# Fitting a helical minibinder to a SpoVG family protein

The surface that the binder covered on this SpoVG family protein from Clostridia ran across several strands and loops to the start of a helix. It mixed exposed hydrophobic side chains with a scattering of mostly positive charges.

Target sequence: MTQNTTFKGNKNNNQKRKLPYIKVRIDKLVDVDDCNTKAFANVTVGGAVAIHGIRVMNSRKGLFVAMPASNYVDENGETKFSEIAHPISKEVRDLLNSKVMEAYHQALDEQQSEDESENMSEDESESFTQSM

Starting binder, 83 residues: HETMFERLERMMERIRNSNPSKEEVEYLMDMVSSEMMMLQEALSAGEEELEGLSAEEMQDQYIELMMWHQEIRDRLLEIEEQQ

Helix 2 of the binder lay against the target's Thr79, Lys80 and Phe81. Helix 3 stretched from the target's Arg60 and Lys61, across Phe64, to His86, Ile88 and Arg93.

All structures and changes in binding described here were computed, not measured. A script chose the swaps and made each candidate from the template, the best design up to that point.

## 1. Q70F/R73H/E81K

Q70F/R73H/E81K sharply decreased predicted affinity. In helix 3 of the template, Gln70 had hydrogen-bonded to the backbone of the target's Val65 and Arg73 had rested on its His86, while Glu81 had no steady partner. Phenylalanine cannot make that side-chain hydrogen bond, but the candidate could not be placed reliably, so its contacts were unknown.

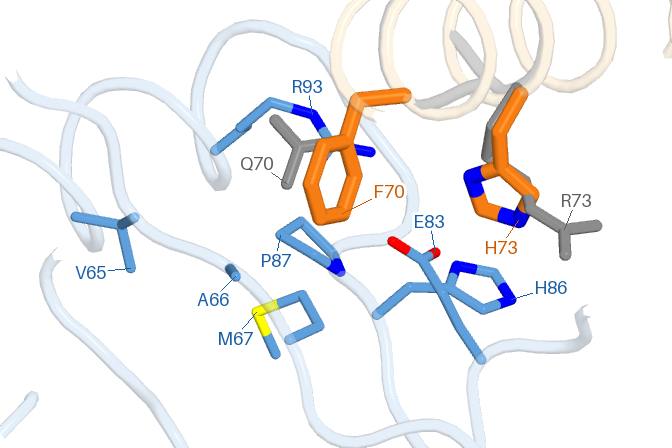
Q70F and R73H laid onto the earlier pose near target Val65, His86 and Arg93, with old side chains gray, new ones orange and target residues blue. Dashes in these pictures mark polar contacts in a single prediction; the text goes by what most predictions agree on, which may be fewer bonds.

## 2. E41Q/E64L/R73N

With E41Q/E64L/R73N, the design was expected to be a much weaker binder. Leu64 still lay against the target's Lys61 but could not keep glutamate's salt bridge, and the short Asn73 only grazed the target's His86. Position 41 had no steady contact either way. New hydrogen bonds from the binder's His69 and Gln70 apparently did not compensate.

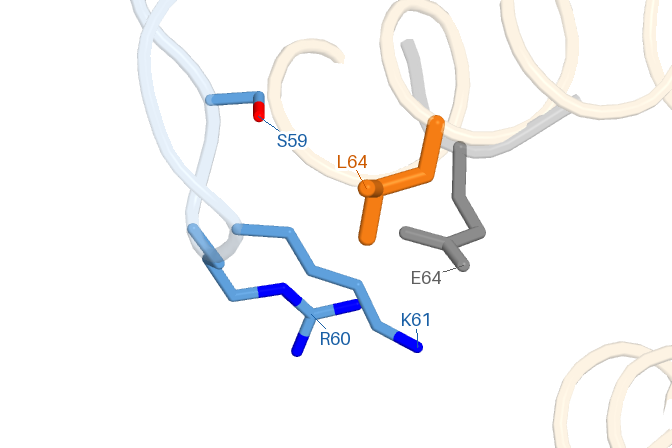
E64L beside target Ser59, Arg60 and Lys61.

## 3. D30Q/Q70Y/E81W

Predicted affinity fell steeply with D30Q/Q70Y/E81W. Gln30 gave up aspartate's salt bridge to the target's Lys80, and Trp81 found no partner. Tyr70 spread over the target's Phe64, Ala66 and Glu83, trading the hydrogen bond to Val65 for one to the backbone of the target's Met67. A wider footprint at one position did not make a better candidate.

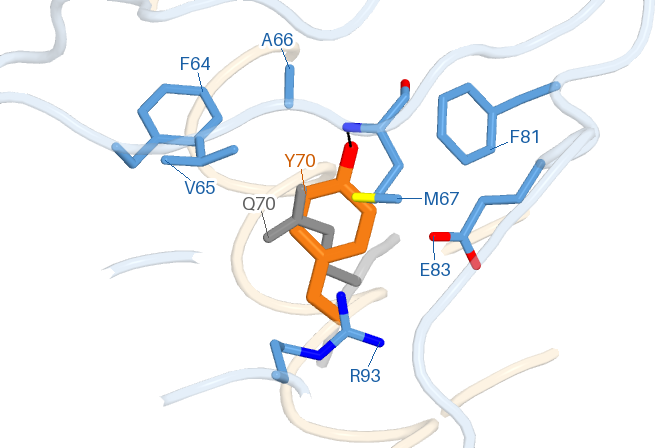
Q70Y among target Phe64, Val65, Met67 and Arg93.

## 4. Q59N/H69I/D74L

Q59N/H69I/D74L also brought a large decrease in predicted affinity. In the template, Gln59 had skimmed the target's Asn36, His69 had leaned on its Phe81 and Glu83, and Asp74 had paired with its Arg93. Removing an acid beside the target's Lys90 and Arg93 was plausibly costly, though no trustworthy arrangement of the complex emerged to check this.

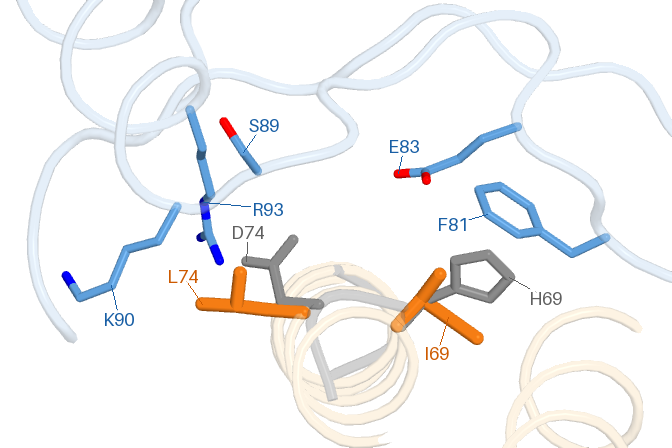
D74L and H69I with target Phe81, Glu83, Lys90 and Arg93.

## 5. M36H/Q59H/L77F

The M36H/Q59H/L77F candidate was expected to bind far more weakly. His36 kept methionine's contact with the target's Phe81, Phe77 kept leucine's with Ile88, and His59 gained a hydrogen bond to the target's Asn36. Elsewhere, two packing contacts lapsed and the binder's Arg73 came close to the target's Arg93. That repulsion may have contributed, as may the more polar side chain facing Phe81.

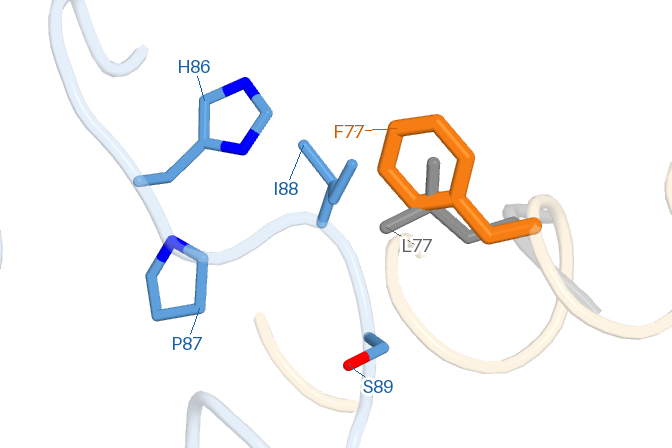
L77F next to target His86, Ile88 and Ser89.

## 6. E41Q/M66F/L77F

E41Q/M66F/L77F lowered predicted affinity substantially. The binder's Met66 had nestled among the target's Met57, Phe64 and Phe81; Phe66 kept both rings but exchanged Met57 for Ala66. Phe77 added the target's Ser89, Gln41 stayed unengaged, and the binder's Met37 slipped off Phe81. A rigid ring at position 66 may have fitted poorly, but no swap could be singled out.

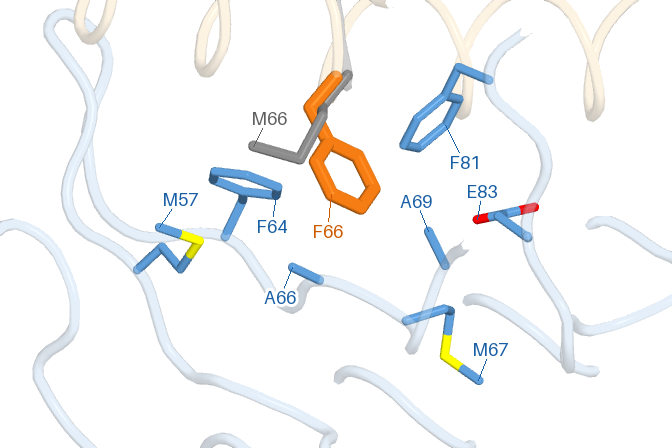
M66F among target Met57, Phe64, Ala66 and Phe81.

## 7. D30G/Y62R/E64D

D30G/Y62R/E64D left predicted affinity about the same, and the template stayed. Gly30 lost the salt bridge to the target's Lys80, while the shorter Asp64 switched its charge partner from Lys61 to Arg60. Position 62 remained marginal, brushing the target's Met57 instead of Phe81. The binder's Glu57 also paired with Arg60, so gains on this basic loop may have offset the losses.

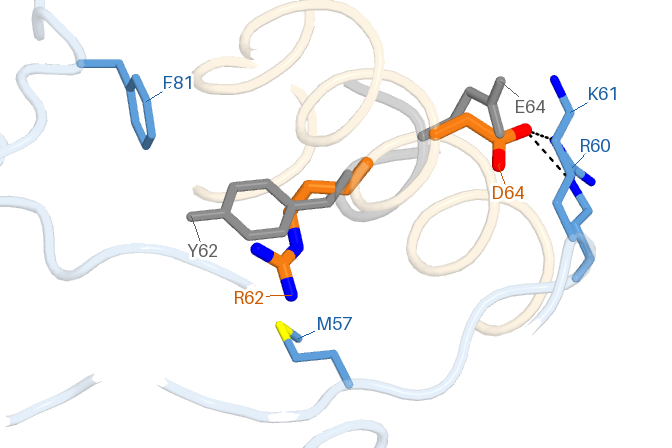
E64D and Y62R near target Met57, Arg60, Lys61 and Phe81.

## 8. M36F

M36F alone made for a much weaker predicted binder. Both side chains sat against the target's Phe81 from helix 2, and nothing else shifted, so the contacts did not explain the loss. One possibility is that flexible methionine settled against the ring in a way a second ring could not.

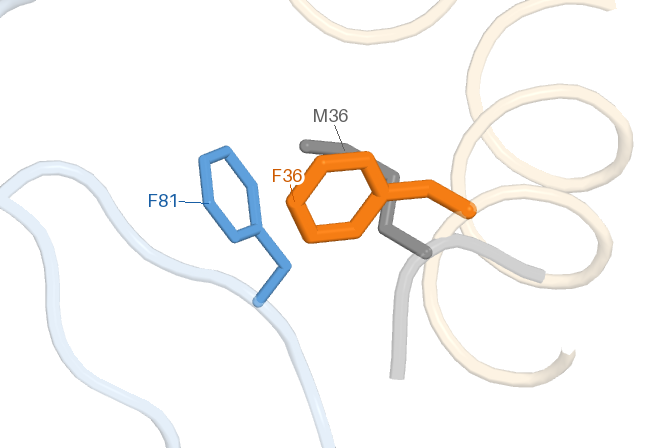
M36F against target Phe81.

## 9. M37L/Q40R/E64L

A large drop in predicted affinity followed M37L/Q40R/E64L. The binder docked differently. Met37 had covered the target's Asn71 and Thr79 through Phe81, but Leu37 lay on Met57 and Phe64. Arg40 reached the target's Phe81 and the backbone of its Met67, whereas glutamine had only brushed Asn71. Leu64 had no steady partner in place of the salt bridge to Lys61.

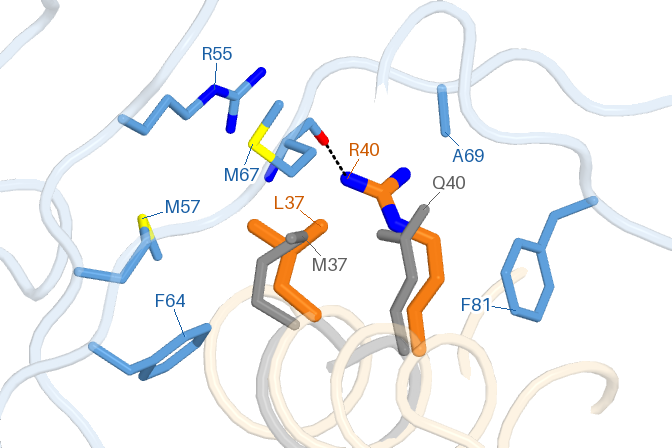
M37L and Q40R near target Met57, Phe64, Met67 and Phe81, with the old binder laid onto the new pose.

## 10. R73Y

Predicted affinity decreased greatly with R73Y. Tyrosine still rested on the target's His86. The binder's Gln70 gained a hydrogen bond to the target's Glu83, but His69 lost touch with that residue and the binder's Met67 left Ser59. Arginine's flexible reach and positive charge probably suited a site near the acidic Glu83 better.

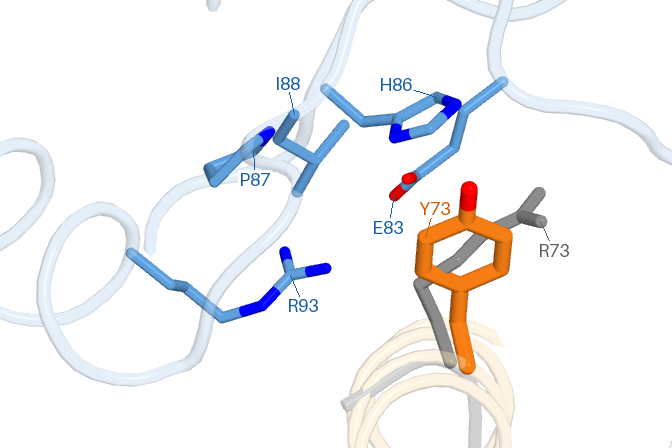
R73Y near target Glu83, His86 and Arg93.

## 11. I63L

I63L increased predicted affinity and became the new template. Leucine kept isoleucine's contacts with the target's Asn36, Ser59 and Phe64, although both it and the binder's Met66 lost Met57. The contacts offered no obvious reason for a gain. Leucine branches farther from the backbone and generally favors helices, so it may have sat more comfortably in helix 3.

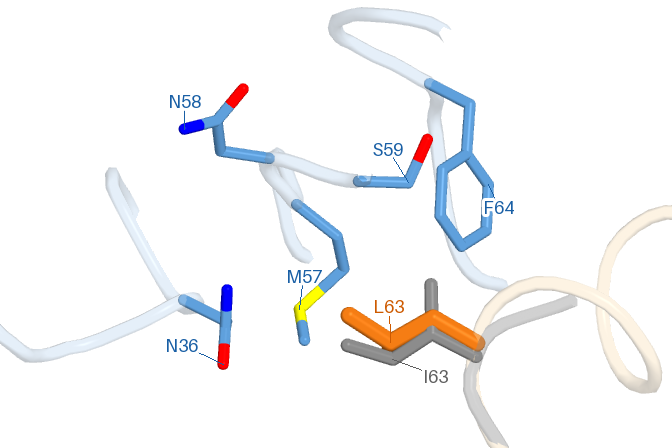
I63L with target Asn36, Met57, Ser59 and Phe64.

## 12. M37A/Q70W/R73Q

Against the Leu63 template, M37A/Q70W/R73Q was expected to be a far weaker binder. Ala37 retained only Thr79 and Lys80 of methionine's target partners. Trp70 lay on the target's Phe64 and Arg93 without the hydrogen bond to Val65. Gln73 lost the salt bridge that arginine made with the target's Glu83 in this template, and hardly reached His86. The binder's Asp60 also let go of Arg60, suggesting a disturbance along helix 3.

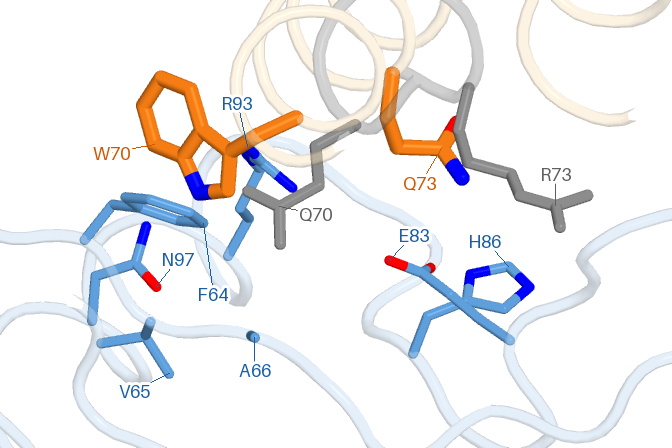
Q70W and R73Q near target Phe64, Val65, Glu83, His86 and Arg93.

## 13. M36A

M36A decreased predicted affinity. Alanine still touched the target's Phe81, and the binder's Ser34 picked up a hydrogen bond to Lys80, but a methyl group presumably covered less of the ring. Taken with M36F, this suggested that position 36 needed both length and flexibility.

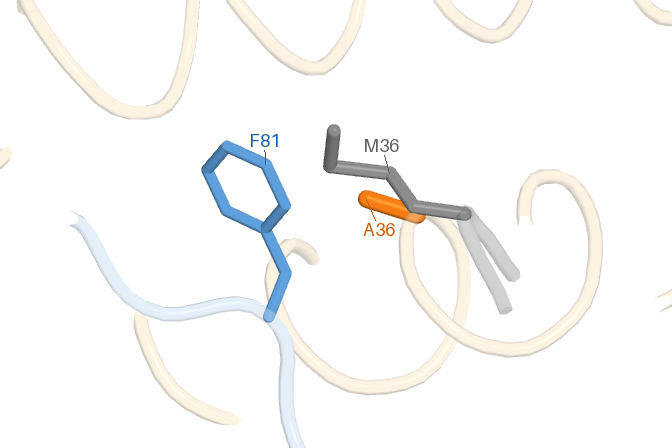
M36A facing target Phe81.

## 14. M37G/Q59M/H69E

For M37G/Q59M/H69E, predicted affinity dropped a long way. Gly37 kept only faint contact with the target's Asn71 and Thr79 through Phe81, and glycine tends to loosen helices. Glu69 retained histidine's partners but placed a negative charge beside the target's Glu83. Either could have hurt. Met59, like glutamine before it, merely skimmed the target's Asn36.

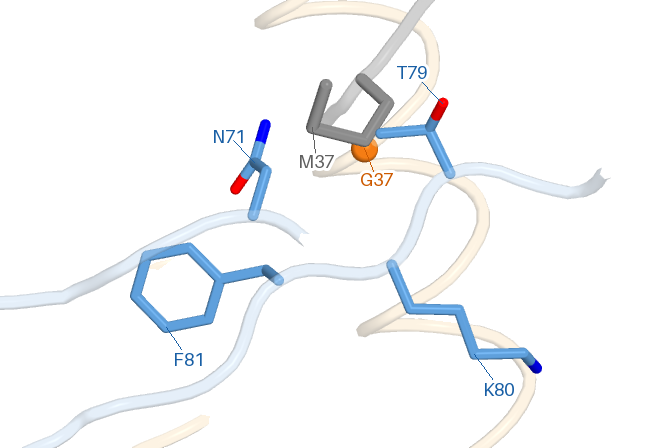
M37G opposite target Asn71, Thr79, Lys80 and Phe81.

## 15. S34T/M37A/L77Y

S34T/M37A/L77Y was expected to be a stronger binder and took over as the template, with Leu63 retained. Thr34 hydrogen-bonded to the target's Lys80, which serine had only grazed. Ala37 kept the target's Thr79 and Lys80 while giving up Asn71 and Phe81, and Tyr77 extended leucine's contact with Ile88 to His86.

The binder's Gln40, Glu41 and Arg73 gained hydrogen bonds to the target's Asn71, Thr79 and His86, respectively. A smaller residue at 37 may have let helix 2 settle closer, but M37A had also featured in candidate 12, and the gain belonged to the trio.

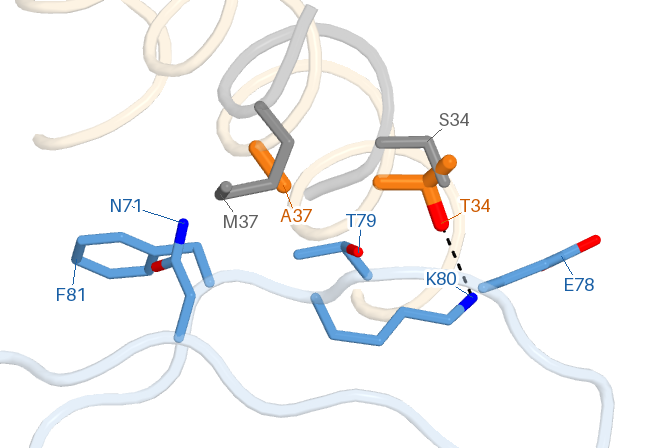
M37A and S34T with target Asn71, Thr79, Lys80 and Phe81.

## 16. S33R

Predicted affinity was essentially unchanged by S33R, which was not kept. Like serine, Arg33 lay against the target's Lys80 and Phe81 and made a backbone-to-backbone hydrogen bond with Phe81. That bond needs no particular side chain, which probably explained the tolerance.

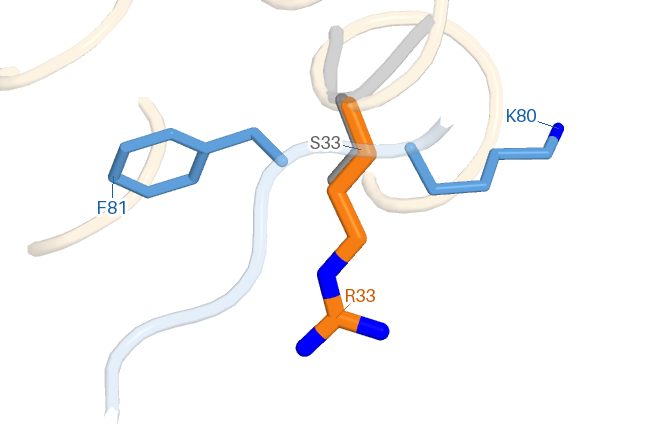
S33R alongside target Lys80 and Phe81.

## 17. M66I

M66I made no appreciable difference to predicted affinity, so methionine remained. Isoleucine held on to the target's Phe64 but lost its Ala66 and Phe81, while the binder's Gln59 gained a hydrogen bond to Asn36. The new bond may have balanced the loss, or hydrophobic contact with Phe64 may have been enough.

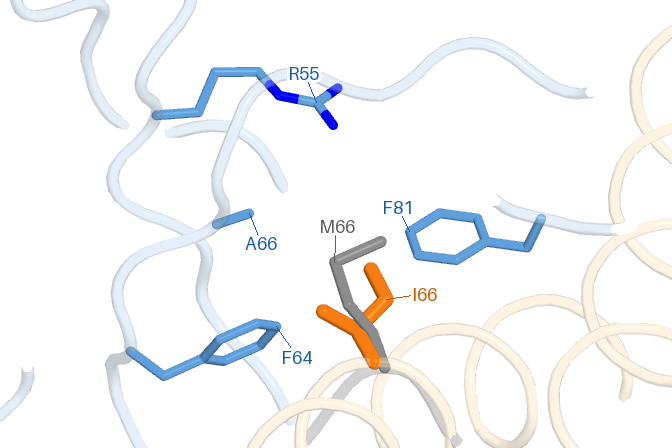
M66I near target Phe64, Ala66 and Phe81.

## The final design

The best design was candidate 15, carrying S34T/M37A/I63L/L77Y. Its interface was modelled with confidence, and it was expected to be a much stronger binder than the starting design.

Final sequence: HETMFERLERMMERIRNSNPSKEEVEYLMDMVSTEMAMLQEALSAGEEELEGLSAEEMQDQYLELMMWHQEIRDRLYEIEEQQ

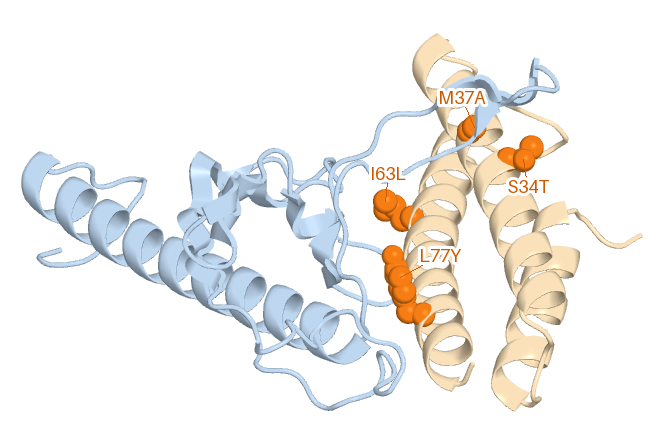
The final complex, with the target pale blue, the binder pale orange and the side chains that differ from the start as orange spheres.

## What this target wants

The predictions favored flexible, nonaromatic hydrophobic side chains against the target's two phenylalanines. Single swaps supported methionine at binder position 36, facing Phe81, over both phenylalanine and alanine, and leucine over isoleucine at 63, facing Phe64. Position 66 accepted methionine or isoleucine.

Around that core, they favored matched polar groups. The binder's Arg73, reaching the target's Glu83 and His86, was the best supported. Gln70 bonded to the target's Val65 backbone, and acids at 30, 64 and 74 paired with its Lys80, Lys61 and Arg93, although these were only changed in combinations and Asp30 was lost once without net cost. Thr34, Ala37 and Tyr77 were favored as a set, while position 33 held its backbone bond with either serine or arginine.

The predictions argued most directly against phenylalanine or alanine at 36 and tyrosine at 73. With less certainty, they also discouraged aromatic residues at 70, leucine in place of the acids at 64 or 74, glycine at 37, and an acid at 69 beside the target's Glu83.